The target was a putative quinol monooxygenase from Alphaproteobacteria.

Target sequence: MFAVTVTFQVDPSQITPFKAAMRINAQSTLTQEEGCRQFDVCTTPERPSEVFLYEIYDNEAAFKSHMTTSHFEAFGQATKGMVISKDVKLFSEVQR

Starting nanobody (VHH), numbered sequentially along the chain: QVQLQESGGGLVQPGGSLRLSCAASGRISESDVMGWFRQAPGKGREFVASINELLGRKDYTDSVKGRFTISRDNAKNTMYLQMNNLKPEDTATYYCARDEFSSGPGFRSNAEHWGQGTQVTVSS

The predicted pose of the binder on its target:
């Protein structure tokens, strides 16, 4: 298994459309990518402009394939200019 | 917003070399695609090269393969384009660009953030 975490800080004026676009991206990833095992979109009222992703793929190749999909590209286009910062971390070892 | 600033352009003879730098004003994520475009007089802006560190991927337009090398120094928040064996047809304004969510066609057609450009002139 291969884990990916992403922390977005989003322009507060654009958080609502960002979350809508992310919901579509998450659902498309889970339904269209056989190699995606989990895709959680996490938020909290205490940090309303922060969005955290927890993603699990079969392997690193499945994650690289995710980044080449049309729904990943569509998410990027839909969210242009909305993200203040993004922090991505990769984990090659996952124990459950 | 992170701002991009190109440097290293200039006048060079055919067969010569230049190294372009693109400095970012803040941290650029390893997941961002960074790259170079160029615009010759009377032409549209064309893709030259891109780098995605997370994918371990570098892409080049065909006319520069084997002559140009893109690289990135994350500690310095700087991307480079090493241009060897320069030709008159490489004469252009070179722009660095960054996109947070594209590793393919979206970057090549419509990158999100751009620098101001640096002139490269290849002439005797």
């Amino acid at each position: 298994m291969f884990a990916v975490t992403v922390t977005f800080q989003v322009d507060p004026s654009q958080i609502t459309p960002f979350k809508a676009a992310m919901r579509i991206n998450a659902q498309s990833t889970l339904t269209q990518e056989e190699g995606c095992r989990q895709f959680d979109v996490c938020t909290t009222p205490e940090r309303p402009s922060e969005v955290f992703l927890y993603e699990i793929y079969d392997n690193e190749a499945a994650f690289k394939s995710h980044m080449t999909t049309s729904h990943f590209e569509a998410f990027g286009q839909a969210t242009k200019g909305m993200v203040i910062s993004k922090d991505v971390k990769l984990f090659s070892e996952v124990q459950r | 917003q992170v701002q991009l600033q190109e440097s290293g352009g200039g006048l060079v003879q055919p067969g010569g070399s230049l190294r372009l730098s693109c400095a970012a004003s803040g941290r650029i994520s390893e997941s961002d695609v960074m790259g170079w475009f160029r615009q010759a007089p009377g032409k549209g802006r064309e893709f030259v090269a891109s780098i995605n560190e997370l994918l371990g991927r570098k892409d080049y337009t065909d006319s520069v393969k084997g002559r140009f090398t893109i690289s990135r120094d994350n500690a310095k928040n700087t991307m480079y384009l090493q241009m060897n064996n320069l030709k008159p047809e490489d004469t252009a304004t070179y722009y660095c660009a960054r996109d947070e969510f594209s590793s393919g066609p979206g970057f090549r057609s419509n990158a999100e953030h751009w620098g101001q450009g640096t002139q490269v002139t290849v002439s005797s």

All structures and outcomes here were computed, and none was tested by experiment.

## Mutant 1: D32A, N110D

Substituting D32A in the binder's CDR1 and N110D in its CDR3 lowered predicted affinity. The pair moved a negative charge between loops, but neither the mutant nor the starting sequence could be placed reliably on the target, so contacts offered no explanation.

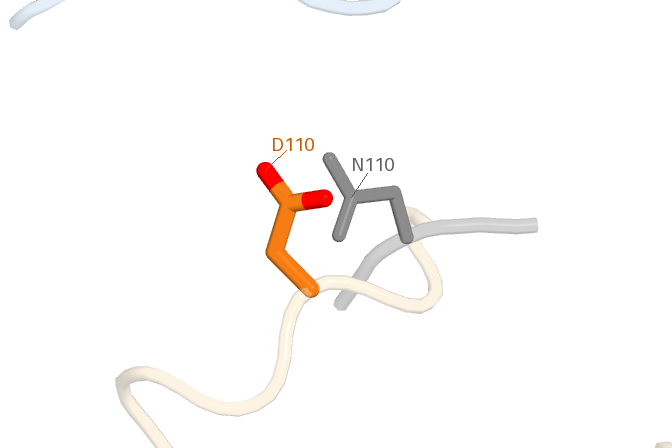
N110D, with the old binder laid onto the new pose and no target residue near enough to draw (close-ups show old side chains gray, new ones orange and target residues blue). These views use one predicted model apiece and draw its polar contacts as dashes; the text goes by what most predictions agree on, which may be fewer bonds.

## Mutant 2: D32N, F101W

D32N with F101W in CDR3 was predicted to be deleterious. Removing a charge and enlarging an aromatic ring left the binding mode uncertain.

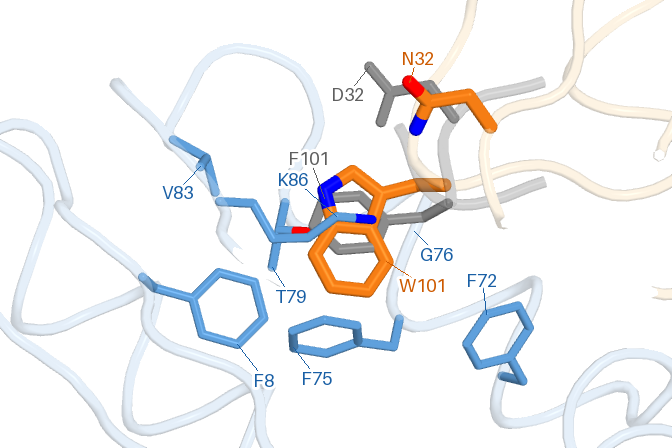
F101W and D32N, with target residues including F8, F72, F75 and V83.

## Mutant 3: R27I, S29L, L54T

Predicted affinity was lower with R27I, S29L and L54T. CDR1 became more hydrophobic and CDR2 lost a leucine, but no dependable pose emerged.

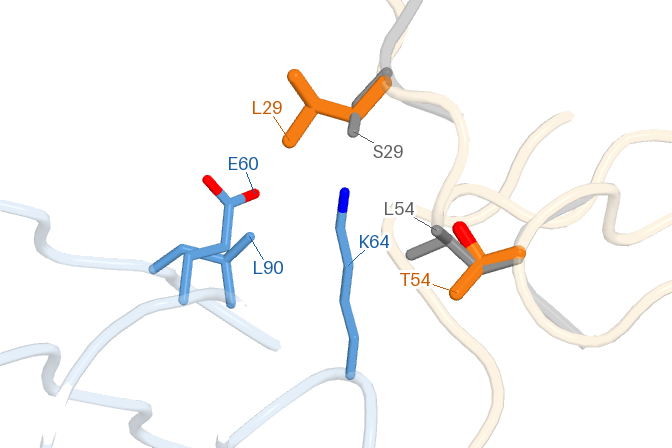
L54T and S29L with target E60, K64 and L90, the old binder laid onto the new pose.

## Mutant 4: E100D, G106L, E112Y

The CDR3 substitutions E100D, G106L and E112Y were predicted to be damaging. The nanobody's placement remained unresolved, and the starting design stayed the parent sequence.

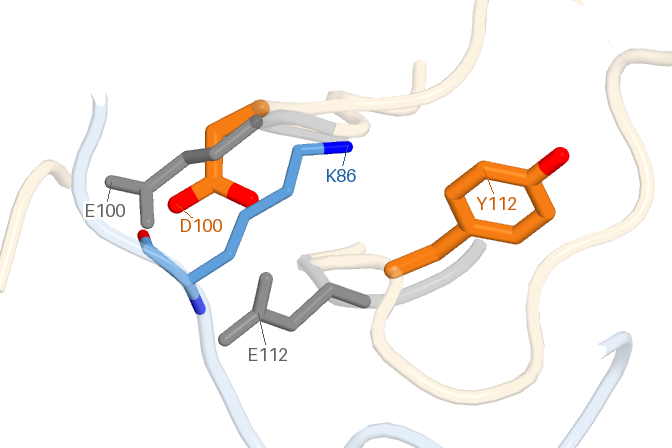
E100D and E112Y with target K86, the old binder laid onto the new pose.

## Mutant 5: E30R, F101Y, S102T

Together, E30R, F101Y and S102T were predicted to be beneficial, and all three entered the parent sequence. A defined pose appeared. Binder Y101 lay against target G76, T79, K80 and V83 and hydrogen-bonded to the V83 backbone. Binder T102 hydrogen-bonded to target E73, while R30 grazed target L90. The new tyrosine hydroxyl may have helped settle the loop, but its effect was not isolated.

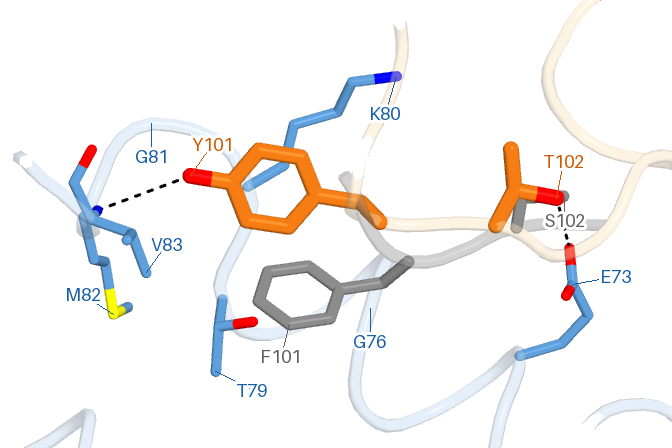
F101Y and S102T, with target residues including E73, G76, T79, K80 and V83.

## Mutant 6: L54R, Y101F

L54R with Y101F gave much lower predicted affinity, and the pose became unreliable. Binder L54 had rested on target F63, M67 and L90, a hydrophobic patch probably ill suited to arginine. The return to phenylalanine also removed the hydroxyl at 101, so either change could have been responsible.

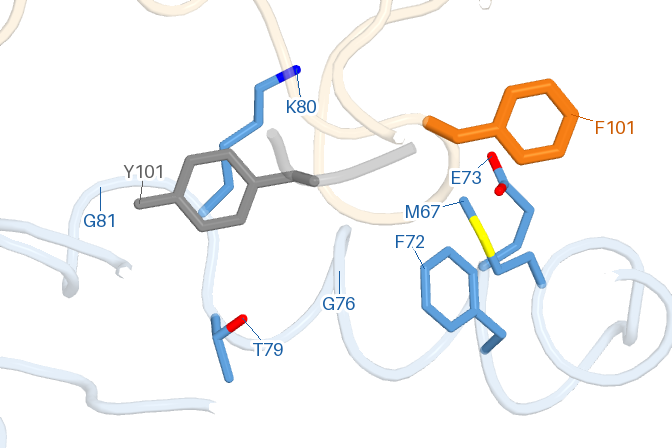
Y101F laid onto the parent's pose, with target residues including F72, G76, T79 and K80.

## Mutant 7: P105A, G106V

P105A and G106V were predicted to be strongly advantageous and were carried forward. Binder P105 had leaned on target E73, to which the G106 backbone had hydrogen-bonded. Now A105 only brushed target E73 and Q77, while V106 lay against the target helix at G76 and Q77. Glycine leaves a helix surface exposed, which may explain why valine fitted there.

The pose also shifted. Salt bridges formed from binder R30 to target E60 and from binder D99 to target K86, and binder E100 met target V88. Binder Y101 left target G76, T79 and K80. Replacing proline and glycine alters the shapes a loop can adopt, so the gain may have come from this wider rearrangement.

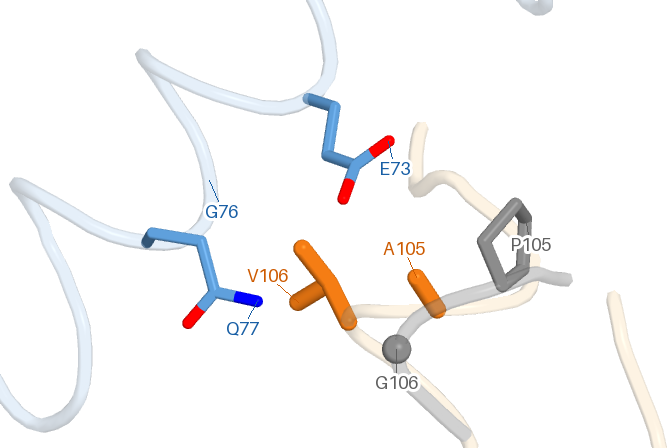
G106V and P105A with target E73, G76 and Q77.

## Mutant 8: S29R, S103K

Predicted affinity fell sharply with S29R and S103K, and no convincing pose remained. Binder S29 had made no lasting contact, whereas S103 had sat against target E73. Lysine might seem a natural partner for that glutamate, but perhaps it was too long for the space.

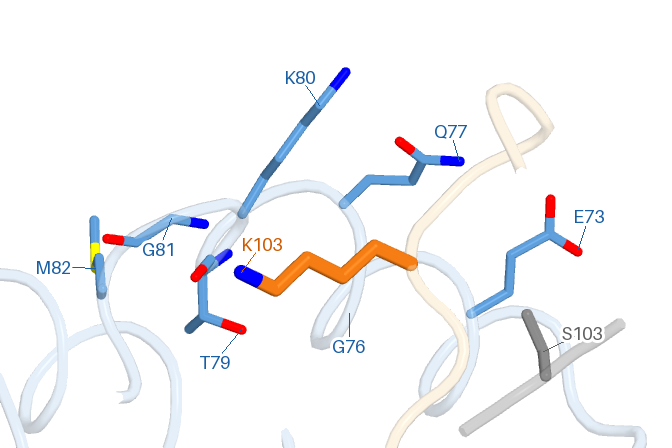
S103K laid onto the parent's pose, with target residues including E73, Q77 and K80.

## Mutant 9: E100Q, Y101L

The combination of E100Q and Y101L was predicted to be deleterious. Binder Q100 preserved the backbone hydrogen bond to target K86 and the contact with target V88. In the parent, Y101 had filled a pocket lined by target V6, F8, L53, E55, F63, F72 and V88, hydrogen-bonding to E55. Leucine reached only target F63, M67 and V88, which suggested that the pocket favored a longer side chain with a polar tip.

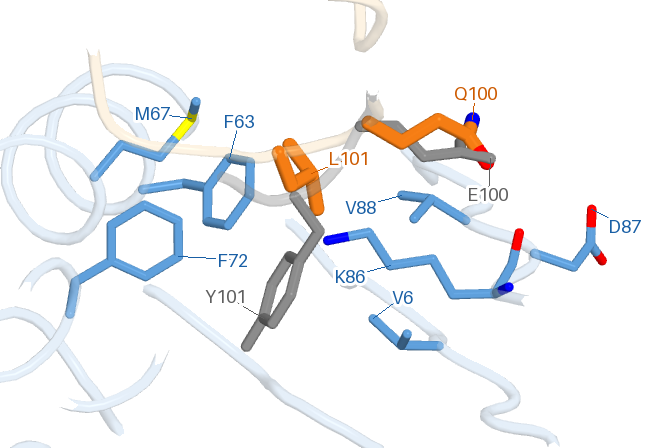
Y101L and E100Q, with target residues including F63, M67, K86 and V88.

## Mutant 10: Y101K, S103M

Y101K plus S103M was predicted to be severely damaging, leaving the binder without a clear placement. Lysine could in principle pair with target E55, but burying a charge among hydrophobic residues was probably costly. Methionine at binder position 103 also added bulk beside target E73.

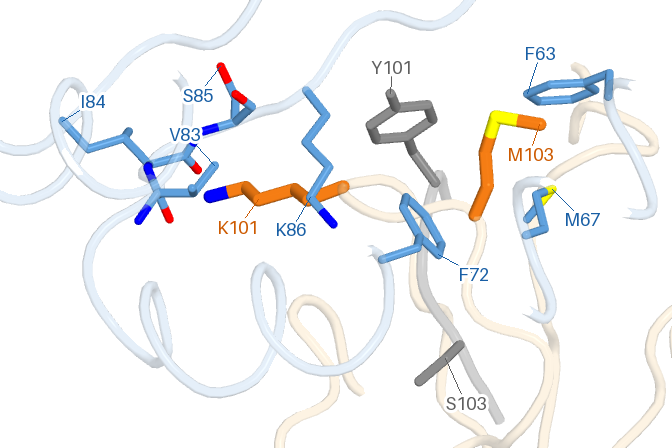
Y101K and S103M laid onto the parent's pose, with target residues including F63, M67, F72 and K86.

## Mutant 11: T102S, S103N

With T102S and S103N, predicted affinity was lower. Binder position 102 stayed in marginal contact. N103 added contact with target F72 and hydrogen bonds to target E73 and the M67 backbone. However, binder V106 lost target Q77, and binder E112 lost its hydrogen bond to the target G81 backbone. The local gains may have come at the expense of the rest of the loop.

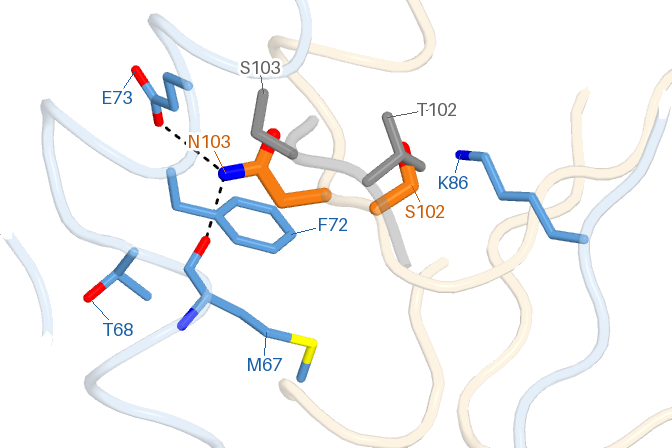
S103N and T102S with target M67, T68, F72, E73 and K86.

## Mutant 12: D99Q, N110W

D99Q and N110W together were predicted to be damaging. Binder Q99 gave up the salt bridge to target K86, while W110 extended its position's contact from target K80 to G81. Binder S109 gained a hydrogen bond to target K80, and E112 traded its bond to target G81 for a salt bridge to K86. These apparently did not compensate, and binder Y101 also lost its backbone hydrogen bond to target K86.

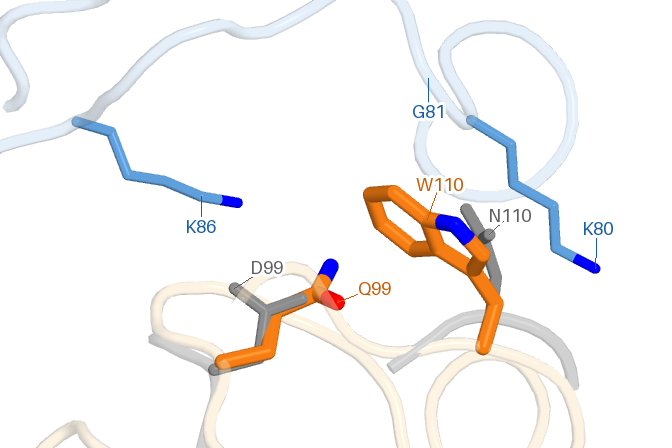
N110W and D99Q with target K80, G81 and K86.

## Mutant 13: Y101N, S103N, S109I

A large drop in predicted affinity followed Y101N, S103N and S109I, and the pose was no longer trustworthy. Binder S109 had only skimmed target Q77 and K80, and S103N had been compatible with a pose in mutant 11. The likeliest cause was therefore N101, too short to fill the tyrosine's pocket.

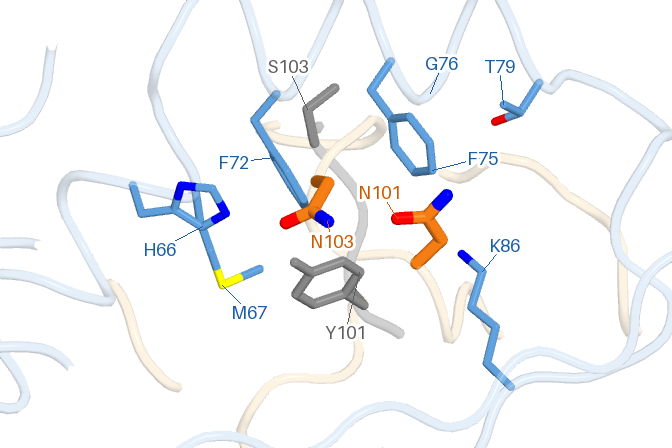
Y101N and S103N laid onto the parent's pose, with target residues including H66, M67 and F72.

## Mutant 14: R27K, D99P

R27K with D99P was predicted to be highly deleterious. Neither residue at binder position 27 engaged the target consistently. Proline removed the salt bridge from 99 to target K86, and although binder D32 took it over, E100 lost target V88, and Y101 lost target L53 and its hydrogen bond to E55. Proline's restricted backbone may have distorted this stretch of CDR3.

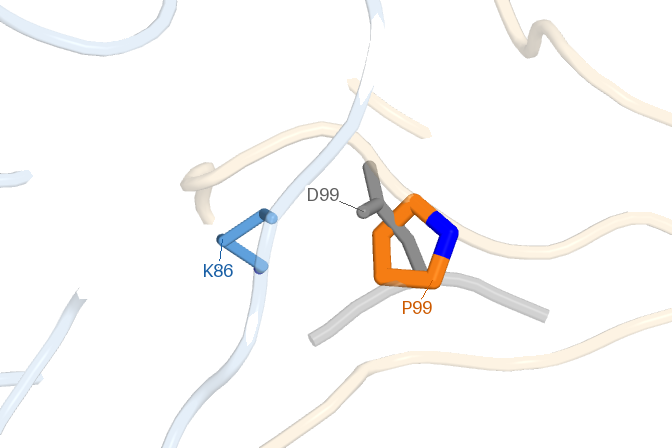
D99P with target K86.

## Mutant 15: S29A, S31Y, S109H

Predicted affinity was much lower with S29A, S31Y and S109H. Binder Y31 kept serine's contact with target L90 and added both packing and a hydrogen bond at target V88. Binder A29 and H109 made no persistent contact, and V106 lost target Q77. These modest changes did not explain so large a decline.

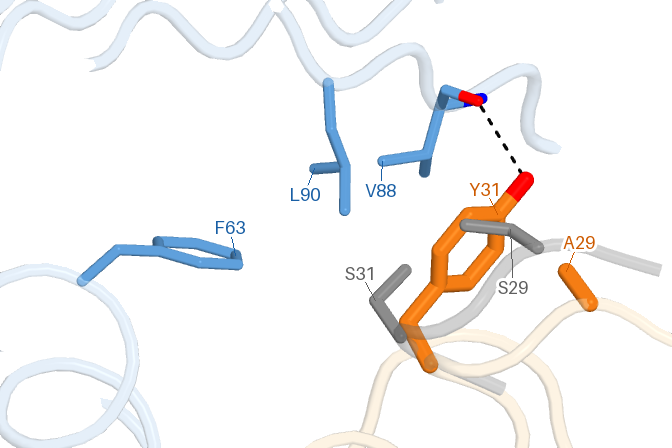
S31Y and S29A with target F63, V88 and L90.

## Mutant 16: R30T, V106L

The pair R30T and V106L was predicted to be very damaging, and the binding mode became uncertain. Threonine could not reproduce the salt bridge to target E60, and leucine may have crowded target G76 and Q77. The two effects could not be separated.

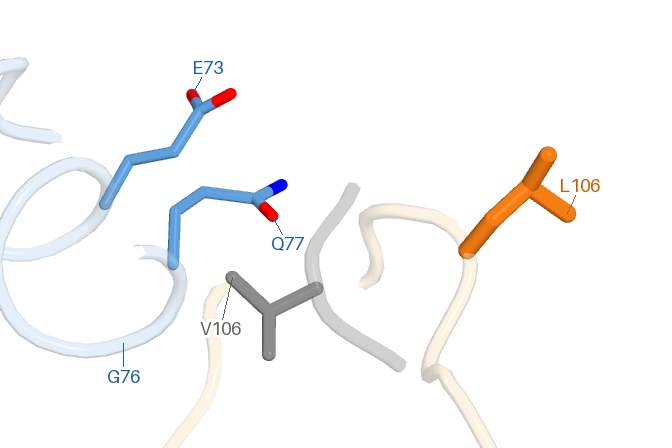
V106L laid onto the parent's pose, with target E73, G76 and Q77.

## Mutant 17: E100V, N110G

Predicted affinity was higher with E100V and N110G, and both joined the parent sequence. Binder V100 kept the backbone hydrogen bond to target K86 and the contact with V88, and now also packed against K86. Valine favors an extended backbone, which plausibly suited this target strand. At binder position 110, packing against target K80 gave way to a hydrogen bond from the glycine backbone to that residue. Either substitution, or both, may have supplied the gain.

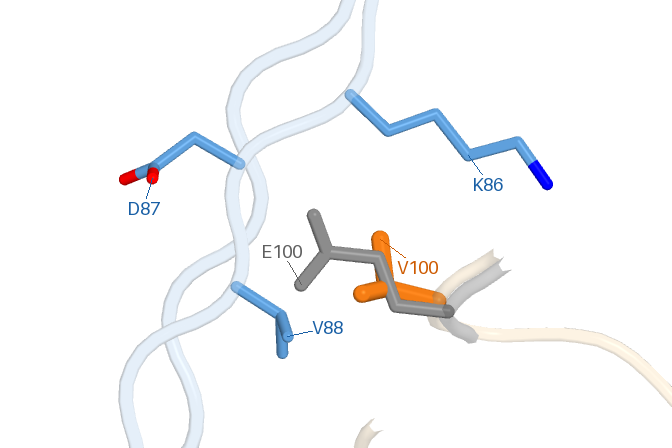
E100V with target K86, D87 and V88.

## Mutant 18: L55Y, Y101N

L55Y and Y101N were predicted to be strongly deleterious, with no reliable pose. Binder L55 had rested against target K64, where tyrosine may have been too bulky. Y101 had hydrogen-bonded to both target E55 and H66 in this parent, and asparagine probably could not reach either.

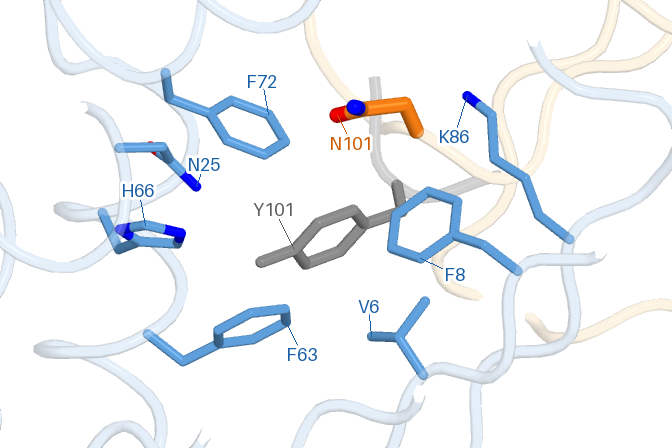
Y101N laid onto the parent's pose, with target residues including V6, F8, F63, H66 and F72.

## Mutant 19: L54W, Y101L, E112D

Combining L54W, Y101L and E112D lowered predicted affinity greatly. Binder W54 added contacts with target F2, M67 and L90 and a hydrogen bond to E60. However, L101 lost the pocket's depths and the bonds to target E55 and H66, the shorter D112 no longer reached target G81, and binder S31 lost target L90. A broader CDR2 contact apparently could not offset these losses.

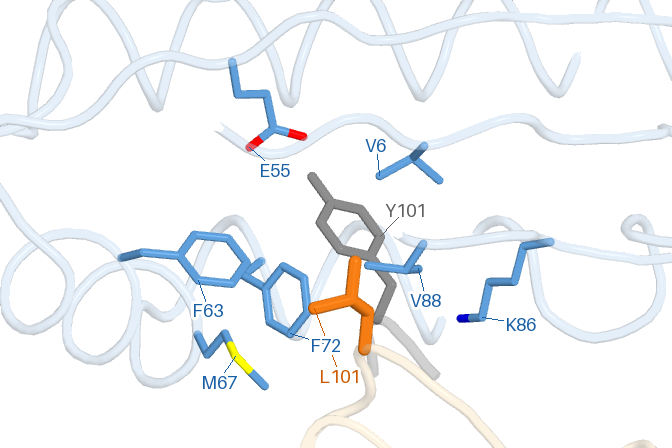
Y101L, with target residues including V6, E55, F63, M67 and V88.

## What the predictions favor

The best design was mutant 17, with far higher predicted affinity than the start and a confidently modelled interface. It carried E30R, E100V, F101Y, S102T, P105A, G106V and N110G.

Final sequence: QVQLQESGGGLVQPGGSLRLSCAASGRISRSDVMGWFRQAPGKGREFVASINELLGRKDYTDSVKGRFTISRDNAKNTMYLQMNNLKPEDTATYYCARDVYTSGAVFRSGAEHWGQGTQVTVSS

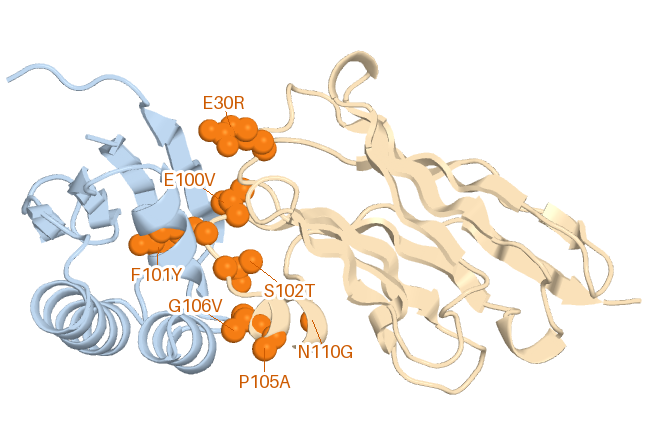
The whole final complex, with the target pale blue, the binder pale orange and side chains that differ from the start as orange spheres.

The predictions favored an interface centered on binder Y101, its ring among target V6, F8, L53, F63 and F72 and its polar tip meeting E55 and H66. Beside it, they favored an acidic D99 for target K86 and a compact, hydrophobic V100 along the target strand. Small residues, binder S103, A105 and V106, suited the target helix at E73, G76 and Q77, while binder G110 and E112 hydrogen-bonded to the target loop at K80 and G81. Outside CDR3, positively charged R30 paired with target E60, S31 touched target L90, and the aliphatic L54 and L55 covered the target helix around F63 and K64.

The predictions argued against replacing Y101, removing the charge at 30 or 99, and enlarging the side chains at 54, 55, 103 or 106, although each was tested only alongside other substitutions. Extra local contacts did not raise predicted affinity when existing CDR3 contacts of the shifted pose were lost in exchange.